# Designing a minibinder against a Pseudohongiella nitratireducens carboxyltransferase domain-containing protein

Target sequence: MSIPEPSINFATENAILLSFAEPRLNPKAGSISADQLQMRIIDLANTLRQSPVAELLTDLVPAPGSLLIVLNDGHSARRVLKEAEQHWGSQTNTQRKSRQVEIPVYYGGEYGPDLAAVASHCGMSEQDIINCHSTACYTVSALGFMPGFAYLSGLDNRLAIPRRKTPRNRIRAGSVAIGGTSTGVYPADSPGGWHIIGHTRLSLFNPDSASPTYLQPGDQICFIPQWDEGSALP

Starting minibinder: MKEFPYPKIKINEKDFIKDLKEVSKKYLKDFPDFGEFLDKNSDFEKFFKEQIKKNGKYRQFLISEDENKIQPFEISFE

Structure prediction before any mutation:
């Protein structure tokens, strides 16, 4: 399995962006998958947080195919990069078990007003969309867009659908959606252009919690279909 | 080592939404406008302000909807 080496970009005197993957449009046989790469990036960040160079770091922020390293002092960059390169190049025995998170989802009907449109676009029945979406395993690759919004990798390509040409003015918190080749859950009311296929009552963002964002990079996600007691969906 | 943009932006707490909208237009044109969704989600405005007050700053990657652009940024109060 070939492991990409990062390109190194100095953002400011005290911030470095490691970029591990250019676009993954056509992965070659034997190359690392996007999910495997992202888990390795997250593991690198966790390893650095637990290493002697952690005291030189203000922050470590994973993103798709990249890691932002923020230093207390830019003069530490060479030492921190040497440590990062060493851990990236070796098989780290620091085992991090991914947290498994089940997200209950009420699919279709008023919970998923775009499910029929997604089904029509993909050439699949609504039930086939639900089965395909809910049986896949997903990984939280990064948090972004807004607090609590987790970008999920692992969507079956058959479910891909371009964003809506006209975004909705209001997507309610808990909406489960597909946009492009990605799926995710809106943690709050916002405008957005993704297609809404379901809804969860699980709170993904609570500013009064000790951990306000429920999902974290590296979490493994399963969507669990739910049905309302006594609900009559049209 | 190649340089990339990493805006470190100071905003006025009293004009939080206005300044955040201007930041979005100036630096983040391909990304969500944080100011516009705050009108409907006071919990996020509260969260951003509390993080900045507690830690001196708030730091995030913005990721475009199609994940083809990534922009780190950092905000703090004036």
């Amino acid at each position: 399995m070939s492991i990409p080496e990062p390109s190194i970009n100095f953002a400011t005197e005290n911030a470095i962006l490691l970029s591990f993957a250019e676009p993954r449009l056509n992965p070659k046989a034997g190359s690392i998958s996007a999910d495997q790469l992202q888990m390795r990036i997250i593991d690198l960040a966790n390893t650095l947080r637990q290493s002697p160079v952690a005291e030189l770091l203000t922050d470590l922020v994973p993103a798709p195919g990249s890691l932002l390293i923020v230093l207390n002092d830019g003069h530490s960059a060479r030492r921190v990069l040497k440590e990062a390169e060493q851990h990236w190049g070796s098989q780290t025995n620091t085992q991090r078990k991914s947290r498994q998170v089940e997200i209950p989802v009420y699919y279709g009907g008023e919970y998923g007003p775009d499910l029929a449109a997604v089904a029509s676009h993909c050439g699949m029945s609504e039930q086939d969309i639900i089965n395909c979406h809910s049986t896949a395993c997903y990984t939280v690759s990064a948090l972004g867009f807004m607090p609590g919004f987790a970008y999920l990798s692992g969507l079956d390509n058959r479910l891909a659908i371009p964003r809506r040409k006209t975004p909705r003015n209001r997507i309610r918190a808990g909406s489960v959606a597909i946009g492009g080749t990605s799926t995710g859950v809106y943690p709050a009311d916002s405008p957005g252009g993704w297609h809404i296929i379901g809804h969860t009552r699980l709170s993904l963002f609570n500013p009064d919690s000790a951990s306000p964002t429920y999902l974290q990079p590296g979490d493994q996600i399963c969507f669990i279909p739910q049905w309302d007691e006594g609900s009559a969906l049209p | 080592m190649k340089e990339f943009p990493y805006p470190k932006i100071k905003i006025n707490e009293k004009d939080f939404i206005k300044d955040l909208k201007e930041v979005s237009k100036k630096y983040l044109k391909d990304f969500p406008d944080f100011g516009e969704f705050l009108d409907k989600n006071s919990d996020f405005e509260k969260f951003f302000k509390e993080q900045i007050k507690k830690n001196g700053k708030y730091r995030q990657f913005l990721i475009s909807e199609d994940e083809n652009k990534i922009q780190p940024f950092e905000i703090s109060f004036e």

The structures here are computer models, and every effect on binding is predicted from them rather than measured.

## The second strand and second helix

The first mutant, Asn12Lys + Glu36Lys + Lys40Leu + Phe61Ile, ranks better than the start and becomes the working design. On the binder's second helix, Lys36 reaches target Pro191, while Leu40 trades a backbone hydrogen bond with target Asn169 for packing against Arg170, Asp189 and Ser190. On the second strand, Ile61 keeps the target's Val61, Ala63 and Leu68 but lets go of Leu17. Lys12 makes no lasting contact. The added helix packing may help, though no substitution can be credited alone.

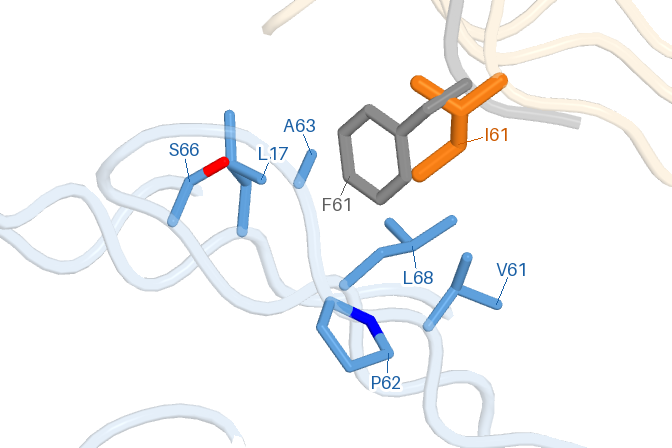
Phe61Ile near target Leu17, Val61, Ala63 and Leu68, with the old side chain gray, the new one orange and target residues blue. Dashes in these pictures mark polar contacts in a single prediction; the text follows the consensus of the predictions, so the two can differ.

Gln51Phe + Arg59Lys + Leu62Phe ranks worse. Binder Arg59 forms a salt bridge with target Asp59 and lies against Val70; lysine keeps only packing with Asp59, perhaps because it is shorter and offers fewer hydrogen-bond donors. The binder's Lys46 also loses its salt bridge to target Asp208. Phe62 gains packing on target Phe145, while Phe51 finds no partner.

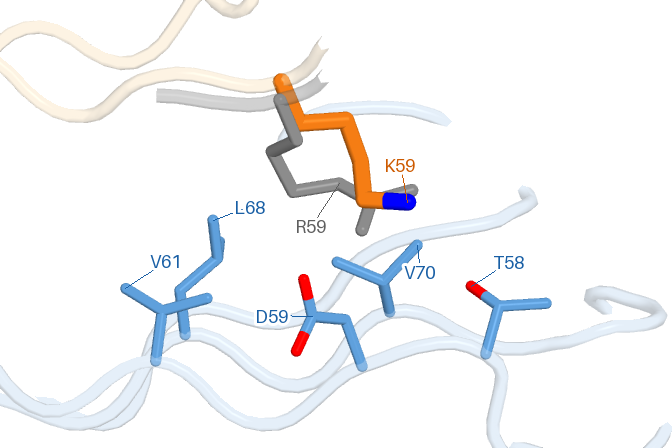
Arg59Lys with target Asp59, Val61 and Val70.

Phe37Tyr + Gln60Ile + Ile61Ala is predicted to bind far more weakly, and cannot be placed reliably on the target. In the working design, these positions cover target Met146 and Pro191, Pro147, and the Val61 patch, respectively. Alanine may leave that hydrophobic patch underfilled, but there are no trustworthy new contacts to check.

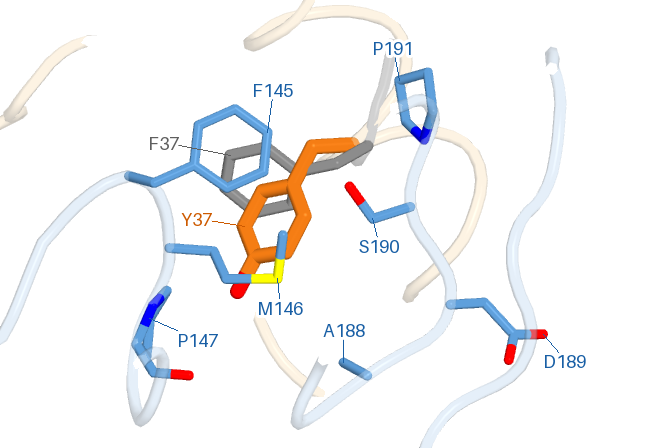
Phe37Tyr beside target Met146, Pro147 and Pro191.

With Lys36Gln + Phe48Arg + Tyr58Ile + Pro72Asp, the design ranks far worse and again has no dependable binding mode. Binder Lys36 and Phe48 normally rest on target Pro191 and Pro147, whereas Tyr58 and Pro72 only graze the target. Replacing an aromatic ring with a charge beside the nonpolar Pro147 is one plausible cost.

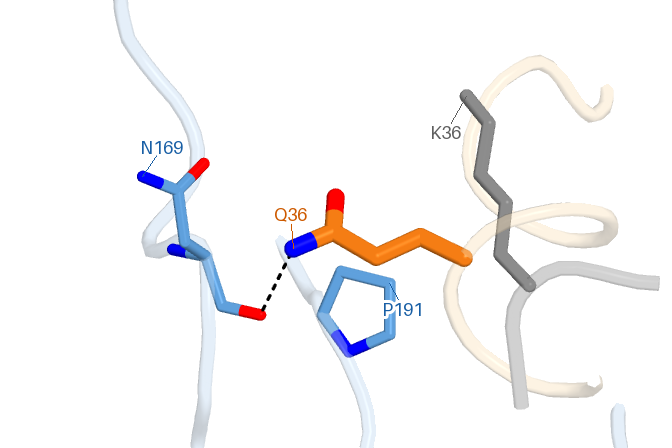
Lys36Gln near target Asn169 and Pro191.

Lys36Met + Glu65Ile also ranks far worse, with its position on the target uncertain. Glu65, in the binder loop after the second strand, makes a salt bridge with target Arg163 and a hydrogen bond to the Gly193 backbone. Isoleucine can make neither. That seems the likelier problem, since methionine could in principle pack on target Pro191 as lysine does.

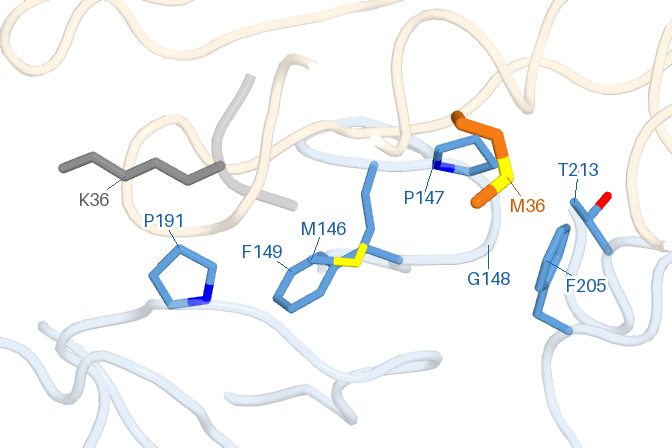
Lys36Met, with the mutant laid onto the earlier design's pose, shown with target Met146, Pro147 and Pro191.

## The N-terminal loop and third helix

Glu3Phe + Tyr6Val is joined by Glu50Ile in a mutant predicted to bind much more weakly. The binder shifts. Phe3 gains packing on target Phe10 and Ala11, but the small Val6 only brushes Ala11, where tyrosine covered both Ala11 and Ala15. Binder Phe4 also leaves target Phe10 and Leu17. Ile50 removes a negative charge near target Asp208, but the disturbed N-terminal loop may outweigh any benefit.

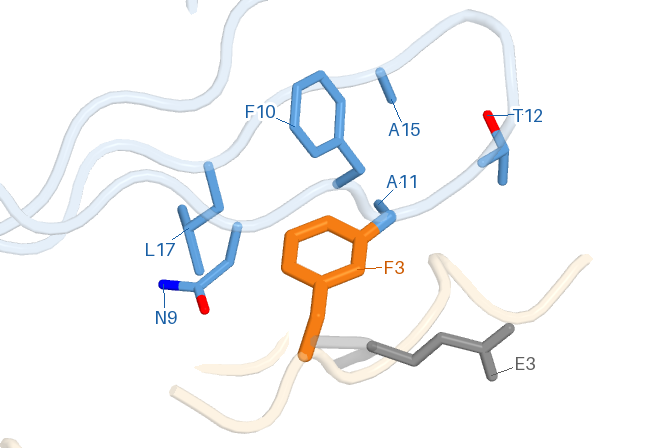
Glu3Phe beside target Phe10 and Ala11.

Asp43Glu + Glu50Asn ranks better and becomes the working design. Both positions lie on the binder's third helix. Glu43 packs against target Pro207 as aspartate did, and binder Lys46 now joins it there. Glu50 sat close to the like-charged target Asp208, so the neutral asparagine probably relieves repulsion, although its effect is not separated from that of Glu43.

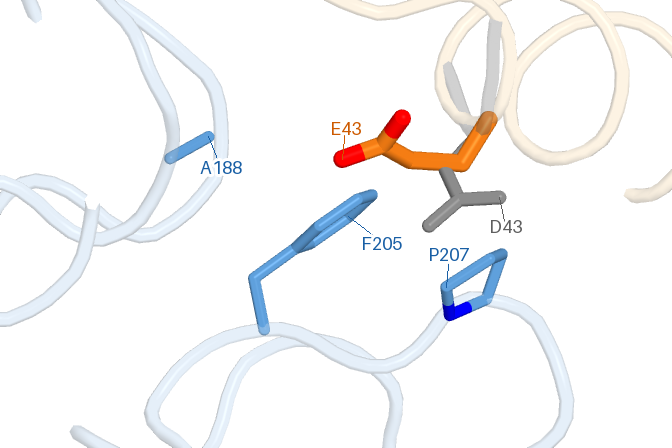
Asp43Glu with target Ala188, Phe205 and Pro207.

## Around target Phe145 and Arg163

The mutant Glu3Ala + Asn41Phe + Tyr58Ile + Glu65Lys ranks far worse, and no reliable complex emerges. Binder Glu65 now bonds with target Arg163, Tyr186 and the Gly193 backbone, so lysine would bring a positive charge to a site that appears suited to an acid. Phe41 also lacks the amide with which asparagine hydrogen-bonds to the target's Asp189 backbone. The other two positions had only glancing contacts.

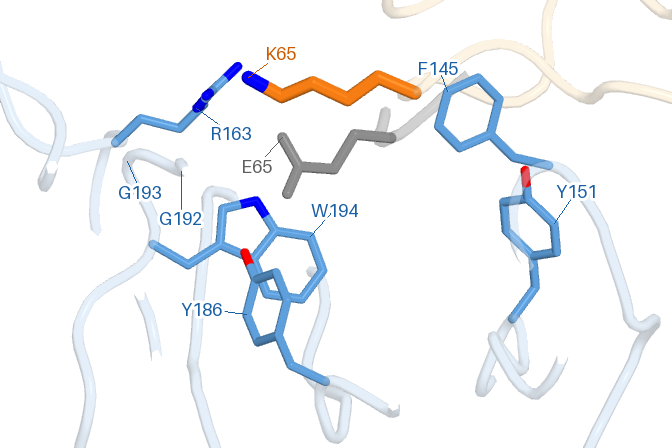
Glu65Lys among target Arg163, Tyr186, Gly193 and Trp194.

Predicted binding weakens with Phe37Tyr + Phe47Tyr + Ile63Lys + Glu67Asp. Both tyrosines keep their packing, and Tyr37 adds a hydrogen bond to the target's Phe145 backbone. Lys63 gains a salt bridge with target Glu22 but gives up isoleucine's backbone bonds to Phe145 and Tyr151. The shorter Asp67 no longer reaches target Tyr151 or Ser182. The new polar contacts apparently do not repay the loosening of the strand and its loop.

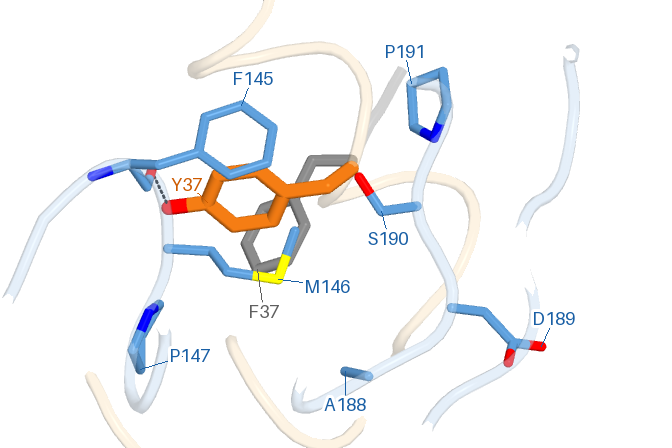
Phe37Tyr against target Phe145, Met146 and Pro147.

Phe37Ser + Phe48Tyr ranks about the same, so the working design stays. Tyr48 sits on target Pro147 just as phenylalanine does. Ser37 loses the ring's packing on target Met146 and Pro147, retaining only faint contact with Met146 and Pro191. That ring therefore seems dispensable, unless Tyr48 compensates.

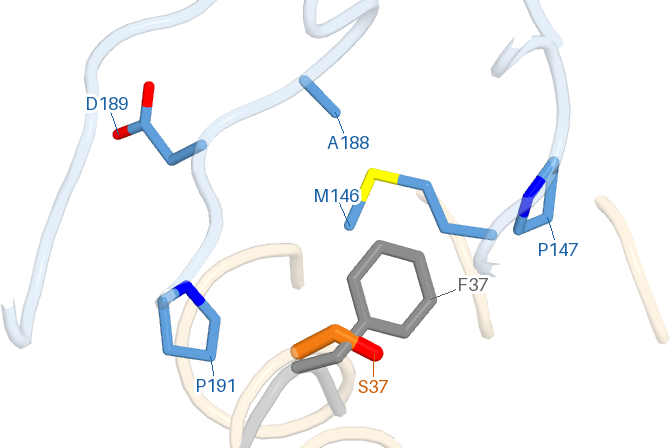
Phe37Ser near target Met146, Pro147 and Pro191.

Gly35Val + Phe37Ser + Pro72Ile is predicted to bind more tightly and is carried forward. None of the new side chains makes substantial contact: Val35 faces no target residue, Ser37 skims target Met146, Asp189 and Pro191, and Ile72 skims Val61 and Leu68. Instead the binder moves, setting its Phe4 on target Thr58 and its Pro5 on Ala15 and Val70, while Phe4 and Tyr6 leave earlier partners. Replacing a helical glycine and a strand proline could alter the backbone, but the contacts do not settle the cause.

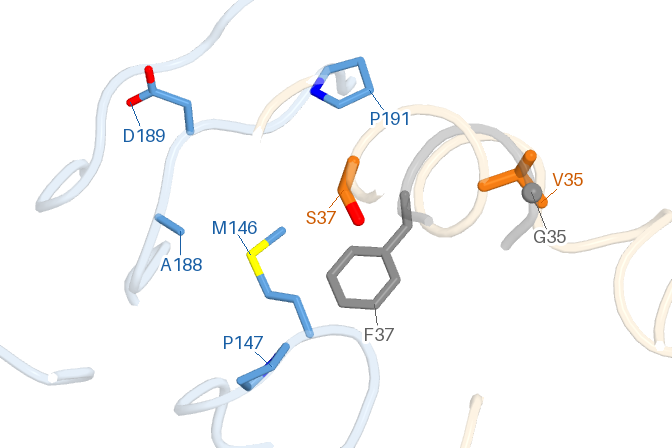
Phe37Ser and Gly35Val, shown with target Met146, Asp189 and Pro191.

## The strand edge and its flanking loops

Phe34His + Glu43Asp + Ile61Trp + Ile63Gln ranks far worse, in a shifted pose. Trp61 packs on target Ala63 but loses isoleucine's main-chain hydrogen bond to Phe145, and Gln63 loses the backbone bond to Tyr151. His34 largely withdraws from target Phe145, and Asp43 no longer reaches Phe205. A bulky residue and a polar one together may unseat the strand.

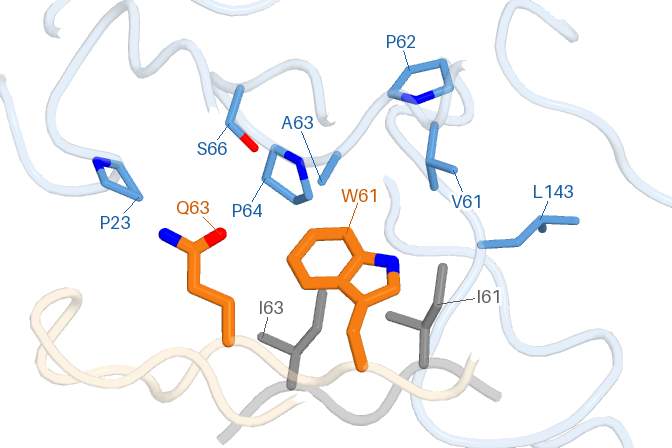
Ile61Trp and Ile63Gln beside target Val61, Ala63 and Pro64.

Lys2Ile + Lys36Asp + Leu38Phe + Glu65His is predicted to bind more weakly, and the pose changes. His65 packs among target Phe145, Phe149, Tyr186 and Trp194 but forfeits the Arg163 salt bridge, suggesting that aromatic packing is a poor replacement for charge here. Ile2 also exchanges a backbone hydrogen bond with target Asn72 for contact with Leu17. Asp36 stays on target Pro191, and Phe38 remains outside the interface.

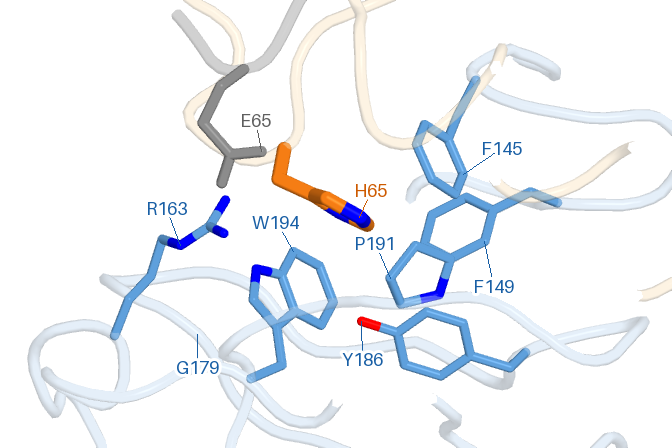
Glu65His among target Phe145, Arg163, Tyr186 and Trp194.

Ser37Phe + Ile61Phe, which restores two starting residues, ranks far worse. Phe37 regains target Met146 and Pro147, and Phe61 packs on Val61 and Ala63, but the binder shifts and position 61 loses its backbone bond to target Phe145. As with tryptophan, a large ring there may keep the strand from seating, though Phe37 could share the blame.

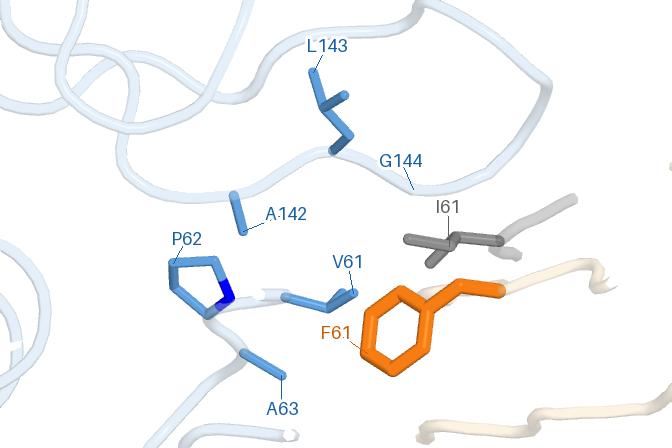
Ile61Phe near target Val61, Ala63 and Gly144.

For Lys46Arg + Arg59Trp, predicted binding is much weaker. Arg46 preserves the salt bridge to target Asp208 and adds packing on Pro207. Trp59 abandons the salt bridge to target Asp59 and lies on Leu68 and Val70 as the binder moves. Together with the earlier lysine mutant, this suggests that the pairing with Asp59 matters.

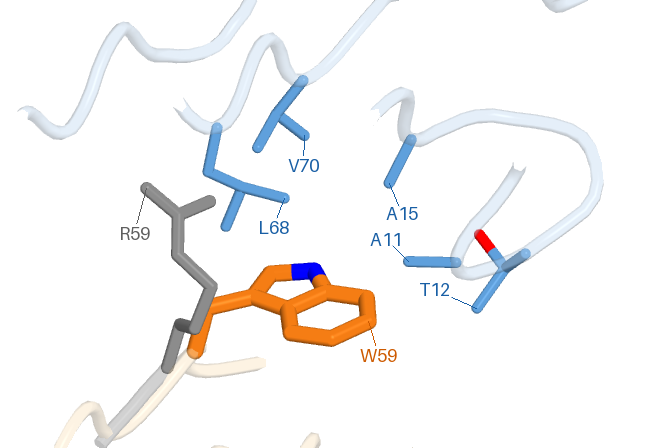
Arg59Trp, with the old binder laid onto the new pose, near target Ala15, Leu68 and Val70.

Glu3Val + Tyr6Phe ranks worse. In the working design, binder Glu3 makes a backbone hydrogen bond with target Thr12, and Tyr6 hydrogen-bonds to Asp59. Both bonds disappear as the pose shifts, with Val3 settling on target Ala11 and Leu68, and Phe6 on Ala15 and Val70. The polar anchors seem worth more than this packing, even though Glu3 lies near the like-charged target Glu13.

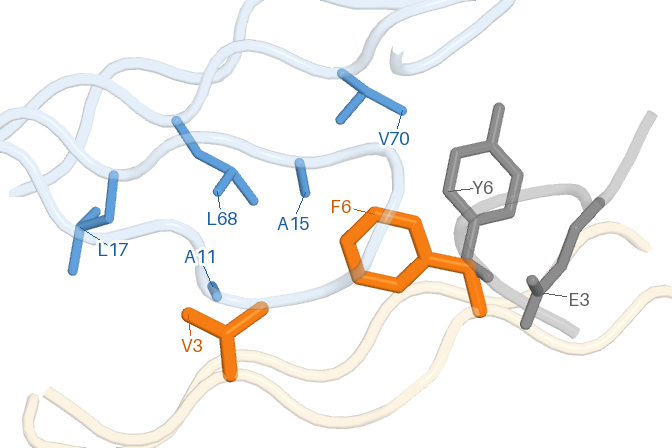
Glu3Val and Tyr6Phe, with the old binder laid onto the new pose, beside target Ala11, Ala15, Leu68 and Val70.

Ile63Leu + Ile72Val leaves the ranking essentially unchanged and is not kept. Leu63 retains the packing and backbone bond with target Tyr151, while Val72, like isoleucine, only grazes the target. Binder Phe4 and Pro5 lose their contacts with target Thr58, Ala15 and Val70 here too, so that loss alone is unlikely to explain the preceding declines.

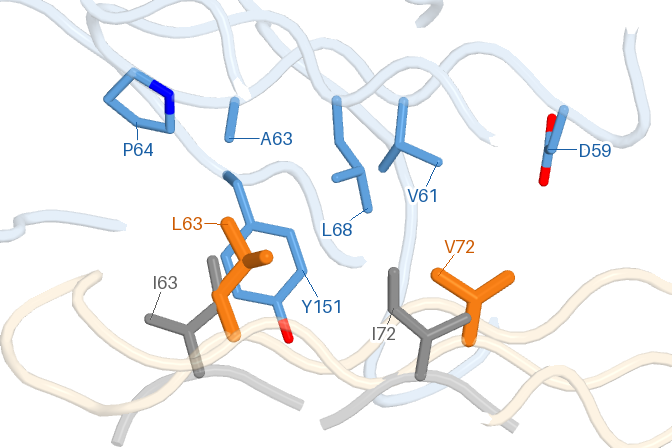
Ile63Leu and Ile72Val with target Val61, Ala63, Pro64 and Tyr151.

Asp33Glu + Glu67Arg is predicted to bind far more weakly. Glu33 still packs on target Phe145 and Pro191 but loses aspartate's salt bridge to Arg163, perhaps because the longer side chain misplaces the charge. Arg67 removes an acid from beside target Glu22 and packs on Tyr151, yet loses the hydrogen bond to Ser182. Either lost bond could contribute.

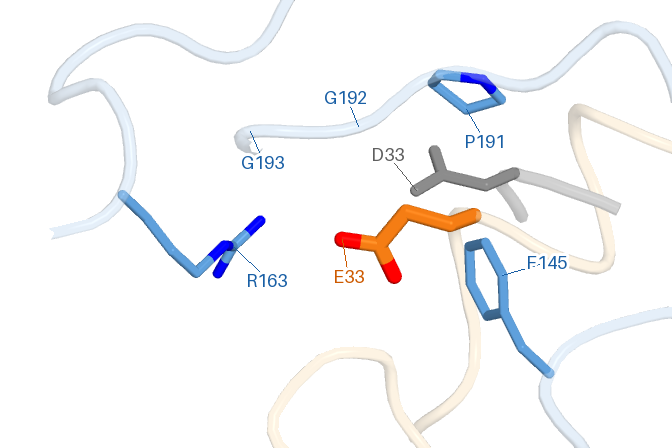
Asp33Glu beside target Phe145, Arg163 and Pro191.

## What the target asks of a binder

The best design is the one reached with Gly35Val + Phe37Ser + Pro72Ile, which also carries Asn12Lys + Glu36Lys + Lys40Leu + Phe61Ile and Asp43Glu + Glu50Asn. It ranks far better than the start, and its interface is modelled with confidence.

Final sequence: MKEFPYPKIKIKEKDFIKDLKEVSKKYLKDFPDFVKSLDLNSEFEKFFKNQIKKNGKYRQILISEDENKIQIFEISFE

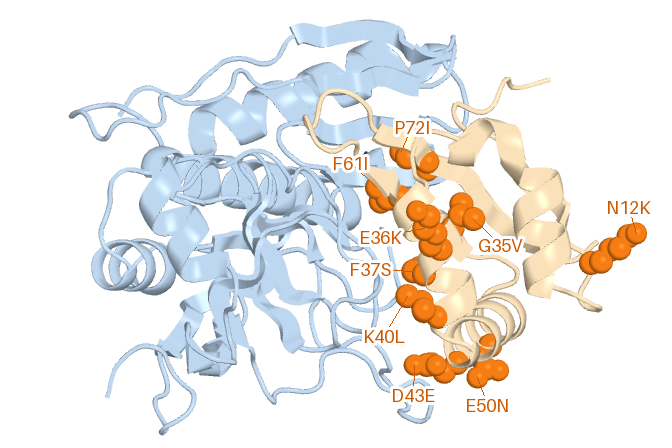
The final complex, with the target pale blue, the binder pale orange and side chains that differ from the start as orange spheres.

The predictions favor a binder strand whose backbone bonds to target Phe145 and Tyr151, with medium-sized aliphatic side chains: isoleucine at 61 and isoleucine or leucine at 63. Next to it, binder Phe34 and Leu62 pack on target Phe145, while Phe44, Phe47 and Phe48 cover the nonpolar surface around Pro147 and Phe205. Position 48 appears to accept tyrosine, and serine suffices at 37.

Around this core, the predictions favor matched charges: binder Asp33 and Glu65 at target Arg163, Arg59 at target Asp59, and a base at 46 with neutral Asn50 near target Asp208. Binder Tyr6 and Glu67 add hydrogen bonds to target Asp59 and Ser182.

Since every mutant combines substitutions, the individual preferences remain inferences. The predictions argue against alanine or a large ring at binder position 61, a polar side chain at 63, removing the acid at 65, and trading well-placed salt bridges or hydrogen bonds for extra hydrophobic contact.